# Mutating an antibody Fv against an ANTAR domain-containing response regulator

The antibody Fv covered a patch of helices and adjoining loops, with charged and hydrophobic side chains intermixed, on an ANTAR domain-containing response regulator from unclassified Mesotoga. All structures and outcomes here were computed, and none was tested experimentally.

Target sequence: MDNSLNILIAEDEYIVLRGLKETLIGLGHNVIGEAMDGETFVKLALEKDPDLLIVDINLPALSGIEAIERIGKVKLVPSIIVTGYSSEETVKRANSAG

Starting Fv: VH: QVQLQQSRAELARPGASVKMSCKASGYTFTKYNMQWVKQRPGQALEWIGYIMPANGNSKNNQKFKDKATLTADKSSSTAYMQLSSLTSDDSAVYYCARLGADNVYWGQGTTLTVSS VL: DIVLTQSPAILSVTPGDSVSLSCRASQSVLIFLHWYQQRSHESPRLLITYASTLASGIPSRFSGNGSGTDFTLNINSVETEDFGMYFCQQFYDVPFTFGGGTKLEIK

Predicted starting complex, target first:
């Protein structure tokens, strides 16, 4: 399929980040940037041209939700929030942020 | 090349309304918010707000809530700002700008003169 | 609203001098700060983004540093084309406020 996406990912644990990257590449996507904290994640999201953001809710400096909210004030990028405590409320907040 | 082309200078009377435009080219219009900025002569820049072309939602600086209305037309890749109930304090140069990527792109500015 | 305070308001220098301009934020903006140059009757021109990243096409005599609340724009060996107004803008949170500016003028 020609549904390859340019994806930016953020996770504060290196092994988890690497595993996510390998999985996305295995699905035929391009990982165009990686971050381990919210500040770096926002910078990369604004600098690059991602099709999709995948971000852990718990990040140093800025939470994943705070980061997504700030990015949305500049540009529109669809987002998926991932958490070890994934909940319906977390998903609702991500959708409300944009 | 990203370009933002703004509409021509406006002369208006107090109490009137004006609508100015910002035509975007060189990028996907619906992917970035369009920012609007005011600058009175010799003064600092003031952020007015942004419009989200993808869905038509806007966010205004509270200072401009009842003054500026921001809209966009996706089919023409054009953002609009309407200023209402004009006073002499509205005389300024108004810029559109697109923040993001590794640069910030500014329109050339639209000068509004409000005189009685 | 995040207030940006620029100092000094006016800086008088001779070409060849090196100068530093200050921008202080009322709360942390992390690295999300732009520096602009504006000449009379022109649109702002981006010099520095993310507090320290030189924008495309900008001479290397310009540099920026800082994070959080304290930011500095440096101009090494001022040239005659550098005189004019300089503004900072934070893009951390809306409203994306600007500083009041520093006028760089010939002594």

Numbering is sequential along each chain. The light chain mainly met the target's helical residues E39, V42, K43, L46, E47, R70 and K73, along with loop residue L62. The heavy chain mainly followed target G72 to L76, forming several backbone hydrogen bonds. Each variant was made from the running best and compared with it.

## 1. Heavy-chain A101Y

Heavy-chain A101Y was predicted to bind worse than the starting design. In CDR-H3, the alanine's backbone had hydrogen-bonded to that of target L46. Tyrosine rested against target E47 without that bond, suggesting that its bulk shifted the loop.

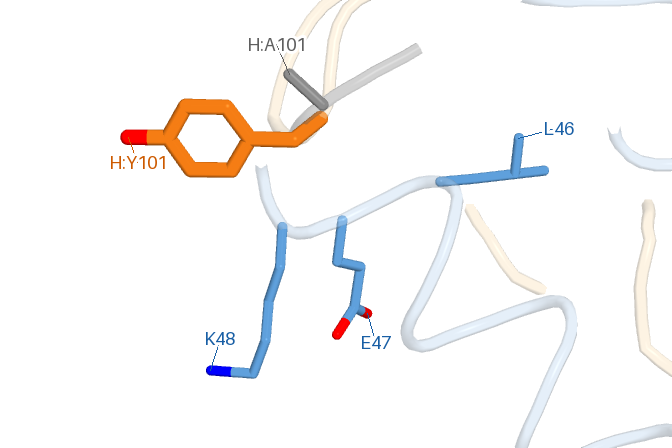
Heavy-chain A101Y near target L46, E47 and K48, with the old side chain gray, the new one orange and the target blue. Each close-up shows one of several predicted models, with close polar atoms joined by dashes; the text counts only contacts that most of the models share.

## 2. Heavy-chain N33D and L99I, light-chain I31Y

Heavy-chain N33D and L99I with light-chain I31Y scored far below the starting design, and no reliable pose emerged. Heavy-chain N33 had hydrogen-bonded to the backbone of target G72, K73 and V74. Aspartate lacks asparagine's side-chain donor, a plausible cost, although the other mutations altered residues beside target V74, E39 and K43.

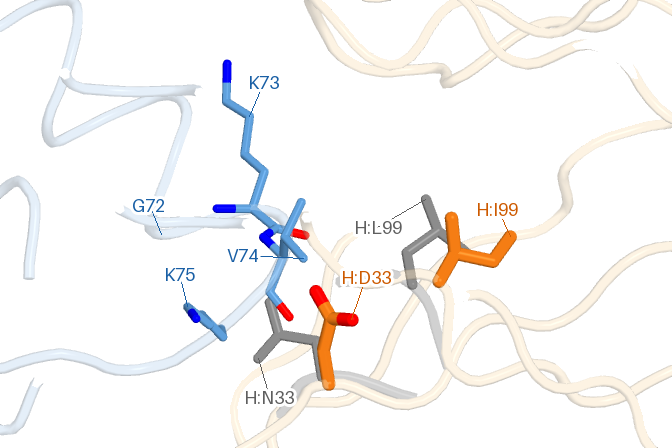
Heavy-chain N33D and L99I, overlaid on the earlier pose beside target G72 to K75.

## 3. Light-chain L30N, F32L and F91G

Computed binding fell steeply with light-chain L30N, F32L and F91G, leaving the Fv's placement uncertain. The original side chains had together covered target E39, V42, K43, L46 and L62. Removing so much hydrophobic surface probably undermined the fit, but no single mutation could be blamed.

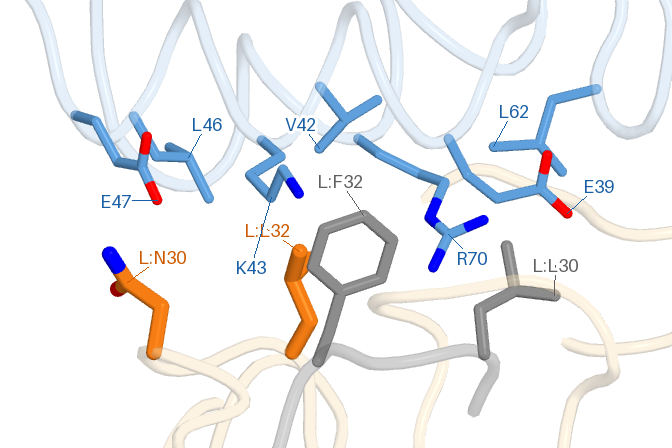
Light-chain F32L and L30N near target E39, V42, K43, L46 and L62.

## 4. Heavy-chain G100W

Heavy-chain G100W was predicted to diminish binding greatly, and the complex could not be modelled with confidence. This CDR-H3 glycine had grazed target L46 and V74. Tryptophan may not have fitted there, or the loop may have needed glycine's backbone freedom.

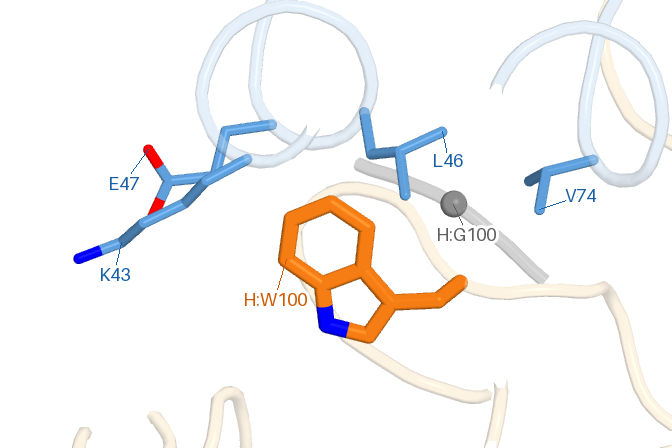
Heavy-chain G100W near target K43, L46, E47 and V74.

## 5. Heavy-chain D102N, light-chain L30H and Y92D

Heavy-chain D102N with light-chain L30H and Y92D was predicted to bind better and became the running best. In CDR-L3, aspartate replaced tyrosine's packing and hydrogen bonds with a salt bridge to target R70. The histidine kept leucine's contacts with target E39 and L62, while heavy-chain N102 removed a negative charge near target E47. Better charge matching may explain the gain, which came despite losing heavy-chain A101's backbone bond.

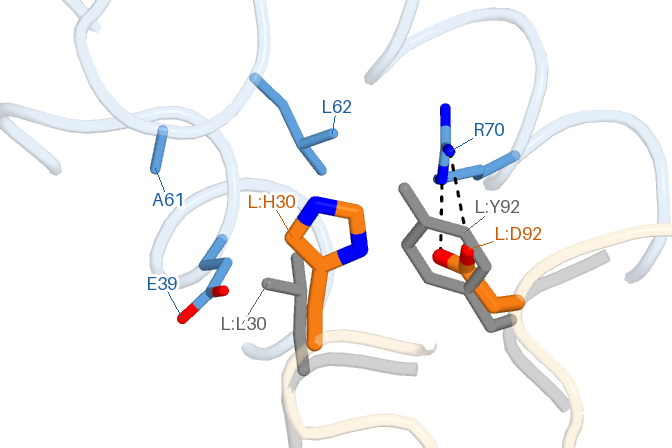
Light-chain L30H and Y92D beside target E39, A61, L62 and R70.

## 6. Heavy-chain N33S, light-chain H30M and F32K

Heavy-chain N33S with light-chain H30M and F32K scored far below the running best and gave no dependable pose. Serine may have been too short to reproduce asparagine's bonds to the target backbone. Lysine also put a charge where phenylalanine had covered target V42 and L62, so the cause remained ambiguous.

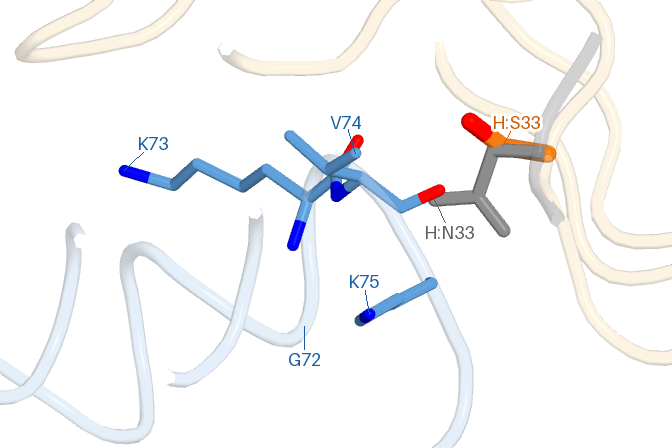
Heavy-chain N33S, superimposed on the earlier pose beside target G72 to K75.

## 7. Heavy-chain A101Y, light-chain D93R and F96N

Computed binding was about unchanged by heavy-chain A101Y with light-chain D93R and F96N, so none was kept. The arginine gave up a salt bridge to target K73 and sat near the like-charged R70, while the asparagine lost contact with K73. The tyrosine spread across target K43, L46 and E47, perhaps compensating; this time there was no backbone bond for it to lose.

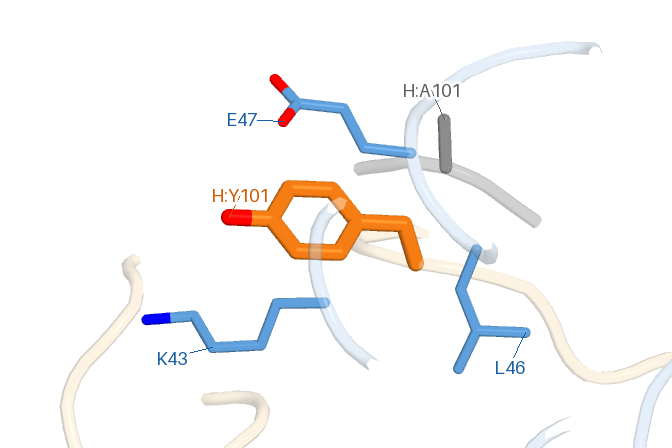
Heavy-chain A101Y beside target K43, L46 and E47.

## 8. Heavy-chain T30Y, light-chain F91L

Heavy-chain T30Y with light-chain F91L scored about level with the running best and was not retained. Tyrosine, like threonine, only brushed target L76, and leucine lost phenylalanine's faint contact with target L46. Elsewhere, heavy-chain K31 lost its salt bridge to target D49, while heavy-chain A101 regained its backbone bond.

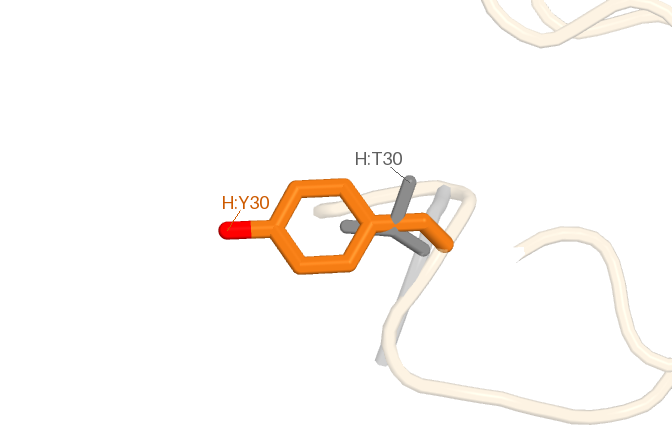
Heavy-chain T30Y, with no target residue close enough to be drawn.

## 9. Light-chain Y50V

Light-chain Y50V was predicted to boost binding and was carried forward. In CDR-L2, tyrosine had lain against target K43 and E47, whereas valine reached only K43. Heavy-chain N102 now met target E47 and light-chain F32 met target R70, so the gain may have come from neighbours settling differently.

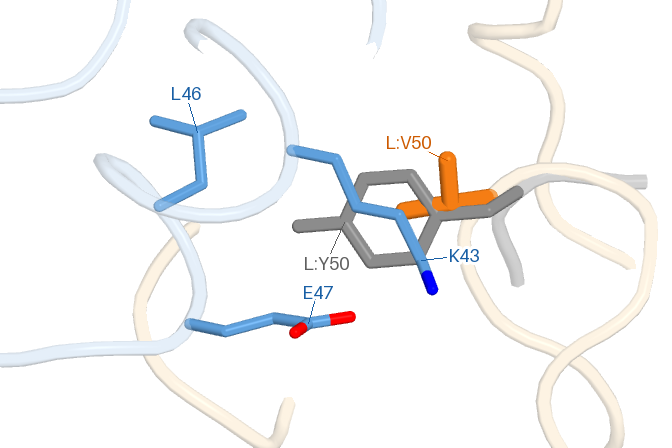
Light-chain Y50V beside target K43, L46 and E47.

## 10. Light-chain D92W

With light-chain D92W, computed binding went down. Tryptophan lay against target L62 and R70 and made a backbone hydrogen bond to R70, but the aspartate's salt bridge disappeared. Light-chain H30 and F32 also lost target L62. A small acid apparently suited this spot better than a ring that displaced its neighbours.

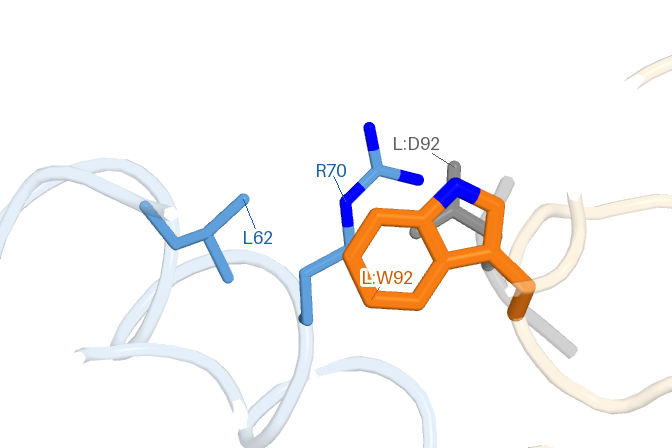
Light-chain D92W beside target L62 and R70.

## 11. Heavy-chain K31W and A54W, light-chain D92K

Heavy-chain K31W and A54W with light-chain D92K was predicted to bind far worse. The first tryptophan preserved a backbone bond to target L76, and the second added packing there. Lysine made backbone hydrogen bonds to target R70 and K73, but replaced the salt bridge with a positive charge beside both. That reversal was a likely, though not isolated, cause.

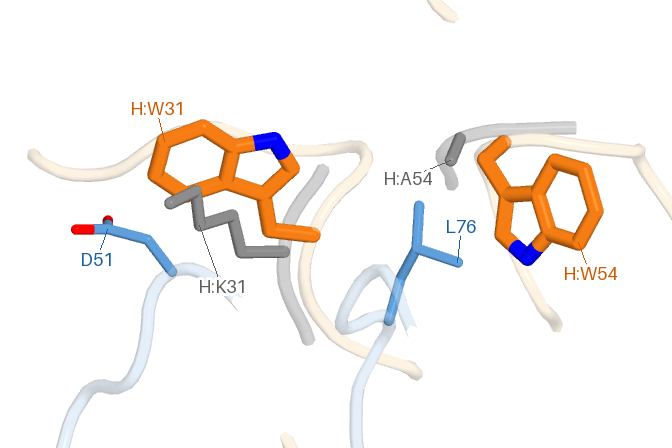
Heavy-chain K31W and A54W near target D51 and L76.

## 12. Light-chain I31N

Light-chain I31N left predicted binding essentially unchanged and was set aside. The CDR-L1 isoleucine had leaned on target E39 and K43, while asparagine only skimmed E39. A polar residue seemed tolerable beside these charged side chains.

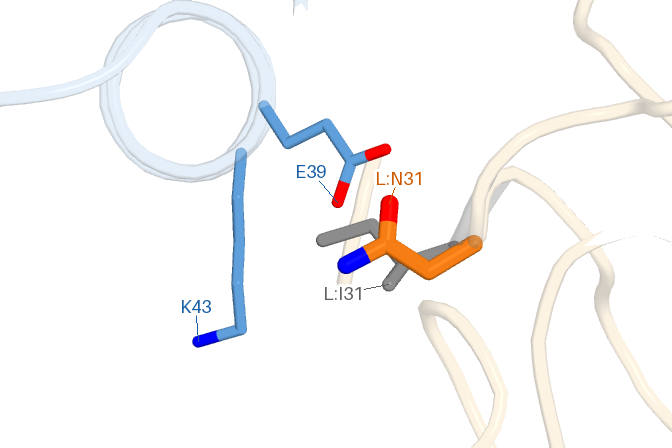
Light-chain I31N near target E39 and K43.

## 13. Heavy-chain L99Q, light-chain V50Y

Computed binding went up with heavy-chain L99Q and light-chain V50Y, giving a new running best. Glutamine nestled against target V74, which leucine had just grazed, and the restored tyrosine spanned target K43, L46 and E47. This design differed from the lower-ranked variant 5 only by L99Q, which pointed to glutamine as the useful change. The contacts did not explain why, since leucine had also met target V74 in variant 5.

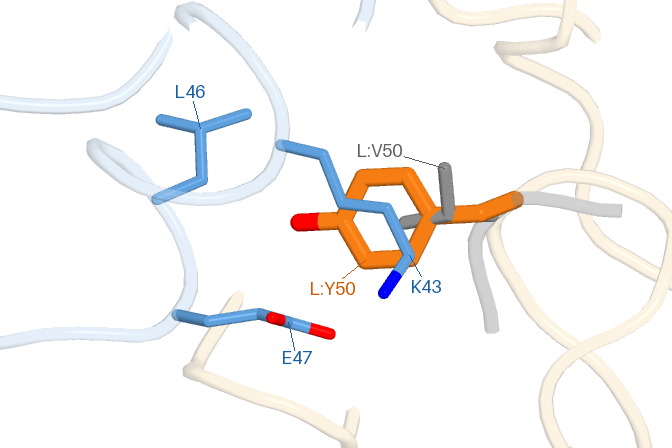
Light-chain V50Y beside target K43, L46 and E47.

## 14. Heavy-chain K31F, light-chain T53N and D92Y

Heavy-chain K31F with light-chain T53N and D92Y was predicted to diminish binding sharply. Phenylalanine forfeited a salt bridge to target D49, and tyrosine forfeited the one to target R70. Tyrosine's packing and hydrogen bonds, with a new bond from the asparagine to target E47, apparently could not replace those charge pairs.

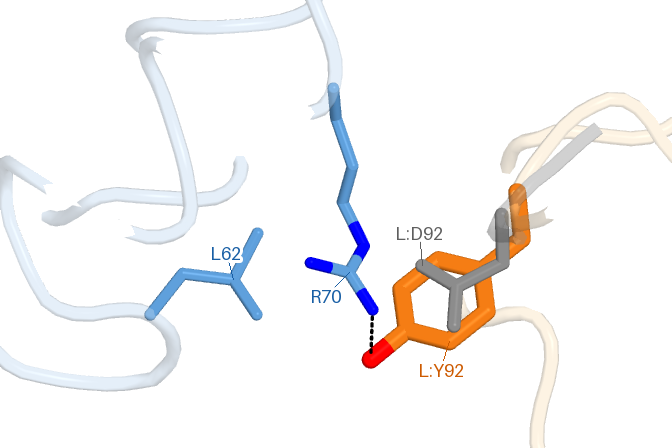
Light-chain D92Y beside target L62 and R70.

## 15. Light-chain F32Y

Light-chain F32Y scored far below the running best. Phenylalanine had contacted target V42, L62 and R70. Tyrosine lost L62, and light-chain H30 came away from target E39 and L62. The added hydroxyl probably fitted poorly in this partly hydrophobic site and disturbed CDR-L1.

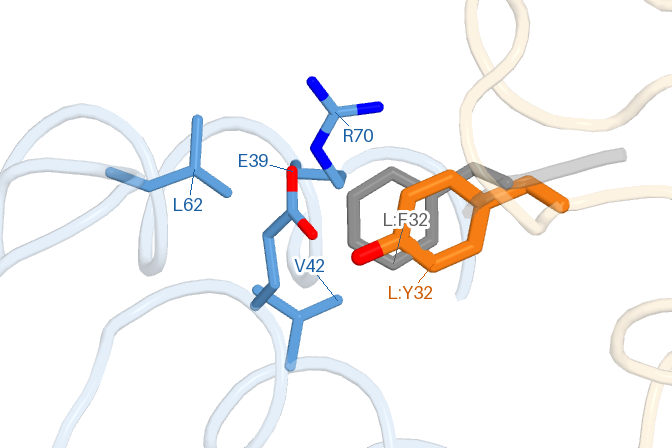
Light-chain F32Y among target E39, V42, L62 and R70.

## 16. Heavy-chain A54R

Heavy-chain A54R was predicted to bind about equally well and was not adopted. In CDR-H2, arginine lay along target L76, which alanine had scarcely reached, but formed no salt bridge. Extra contact here seemed to add little.

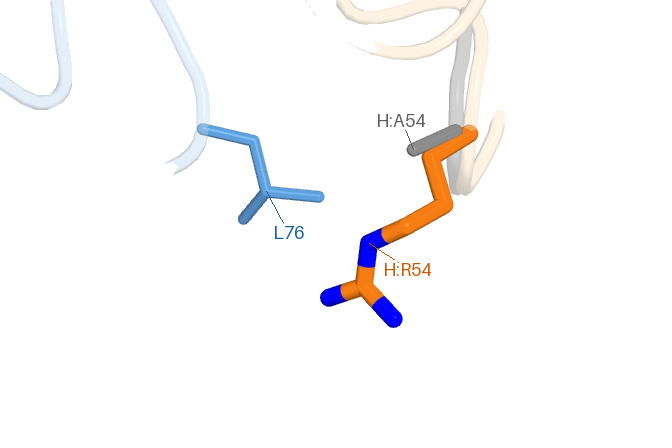
Heavy-chain A54R beside target L76.

## 17. Light-chain Y50F, D92W and D93S

Light-chain Y50F, D92W and D93S together were predicted to bind worse. Phenylalanine kept tyrosine's contacts with target K43, L46 and E47. The other mutations removed salt bridges to target R70 and K73, and light-chain H30 and F32 again lost target L62. This resembled variant 10, making the tryptophan a likely contributor.

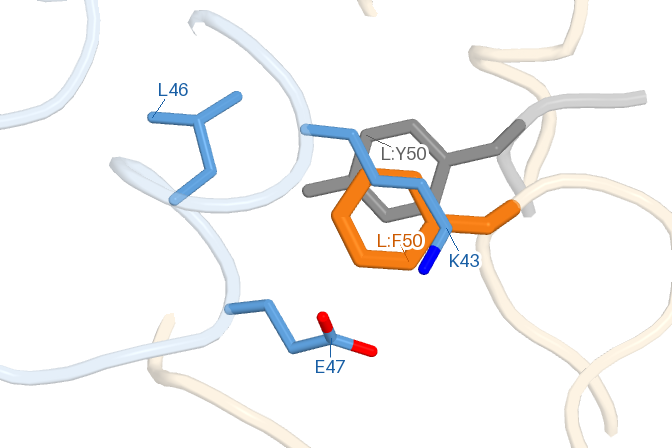
Light-chain Y50F beside target K43, L46 and E47.

## 18. Light-chain I31V

Light-chain I31V lowered computed binding. The shorter side chain touched target E39 instead of K43, and light-chain F32 lost target R70. Because asparagine had been tolerated here in an earlier background, the lost K43 contact alone did not explain the decline.

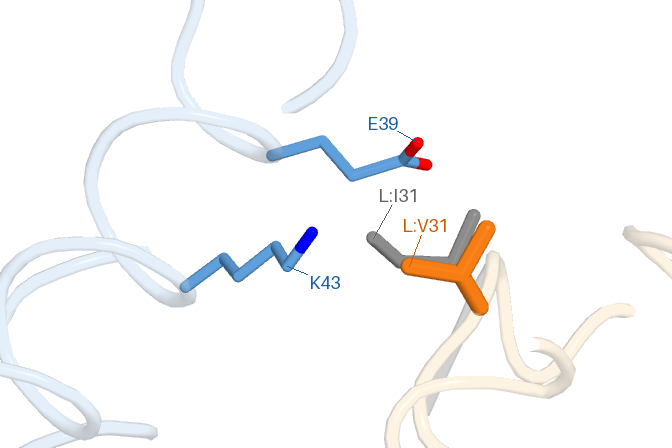
Light-chain I31V near target E39 and K43.

## The final design and the target's preferences

Variant 13 was the best overall and was predicted to bind far better than the starting Fv, with a confidently modelled interface. It carried heavy-chain L99Q and D102N and light-chain L30H and Y92D.

Final Fv: VH: QVQLQQSRAELARPGASVKMSCKASGYTFTKYNMQWVKQRPGQALEWIGYIMPANGNSKNNQKFKDKATLTADKSSSTAYMQLSSLTSDDSAVYYCARQGANNVYWGQGTTLTVSS VL: DIVLTQSPAILSVTPGDSVSLSCRASQSVHIFLHWYQQRSHESPRLLITYASTLASGIPSRFSGNGSGTDFTLNINSVETEDFGMYFCQQFDDVPFTFGGGTKLEIK

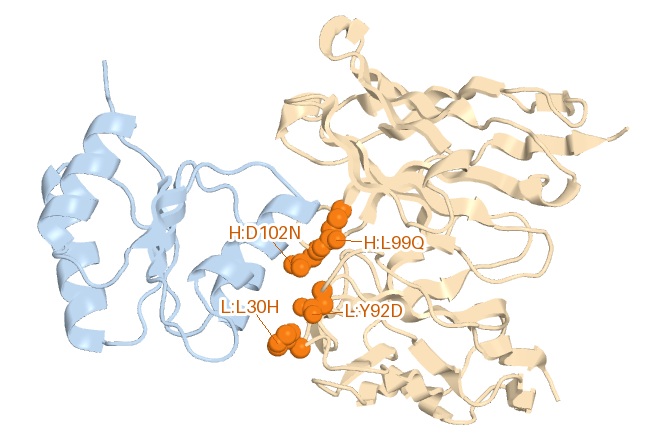
The final complex, with the target pale blue, the Fv pale orange and side chains that differ from the start as orange spheres.

The predictions favored a small acid at light-chain 92, facing target R70, and phenylalanine at light-chain 32, against target V42, L62 and R70. Light-chain H30 covered target E39 and L62, and light-chain D93 paired with target K73, although that pair could be lost in one combination without net cost. Light-chain 50 accepted valine or tyrosine near target K43.

On the heavy chain, the favored designs kept glycine at 100, alanine at 101 and glutamine at 99, beside target V74. They also retained heavy-chain N33, bonded to the backbone of target G72 to V74, and heavy-chain K31, near target D49 and L76, though neither was mutated alone.

The predictions argued against bulk at heavy-chain 100, a hydroxyl on light-chain F32, valine at light-chain 31, and aromatic or positive residues at light-chain 92. Matching charge and preserving the close fit appeared to matter more than adding large side chains.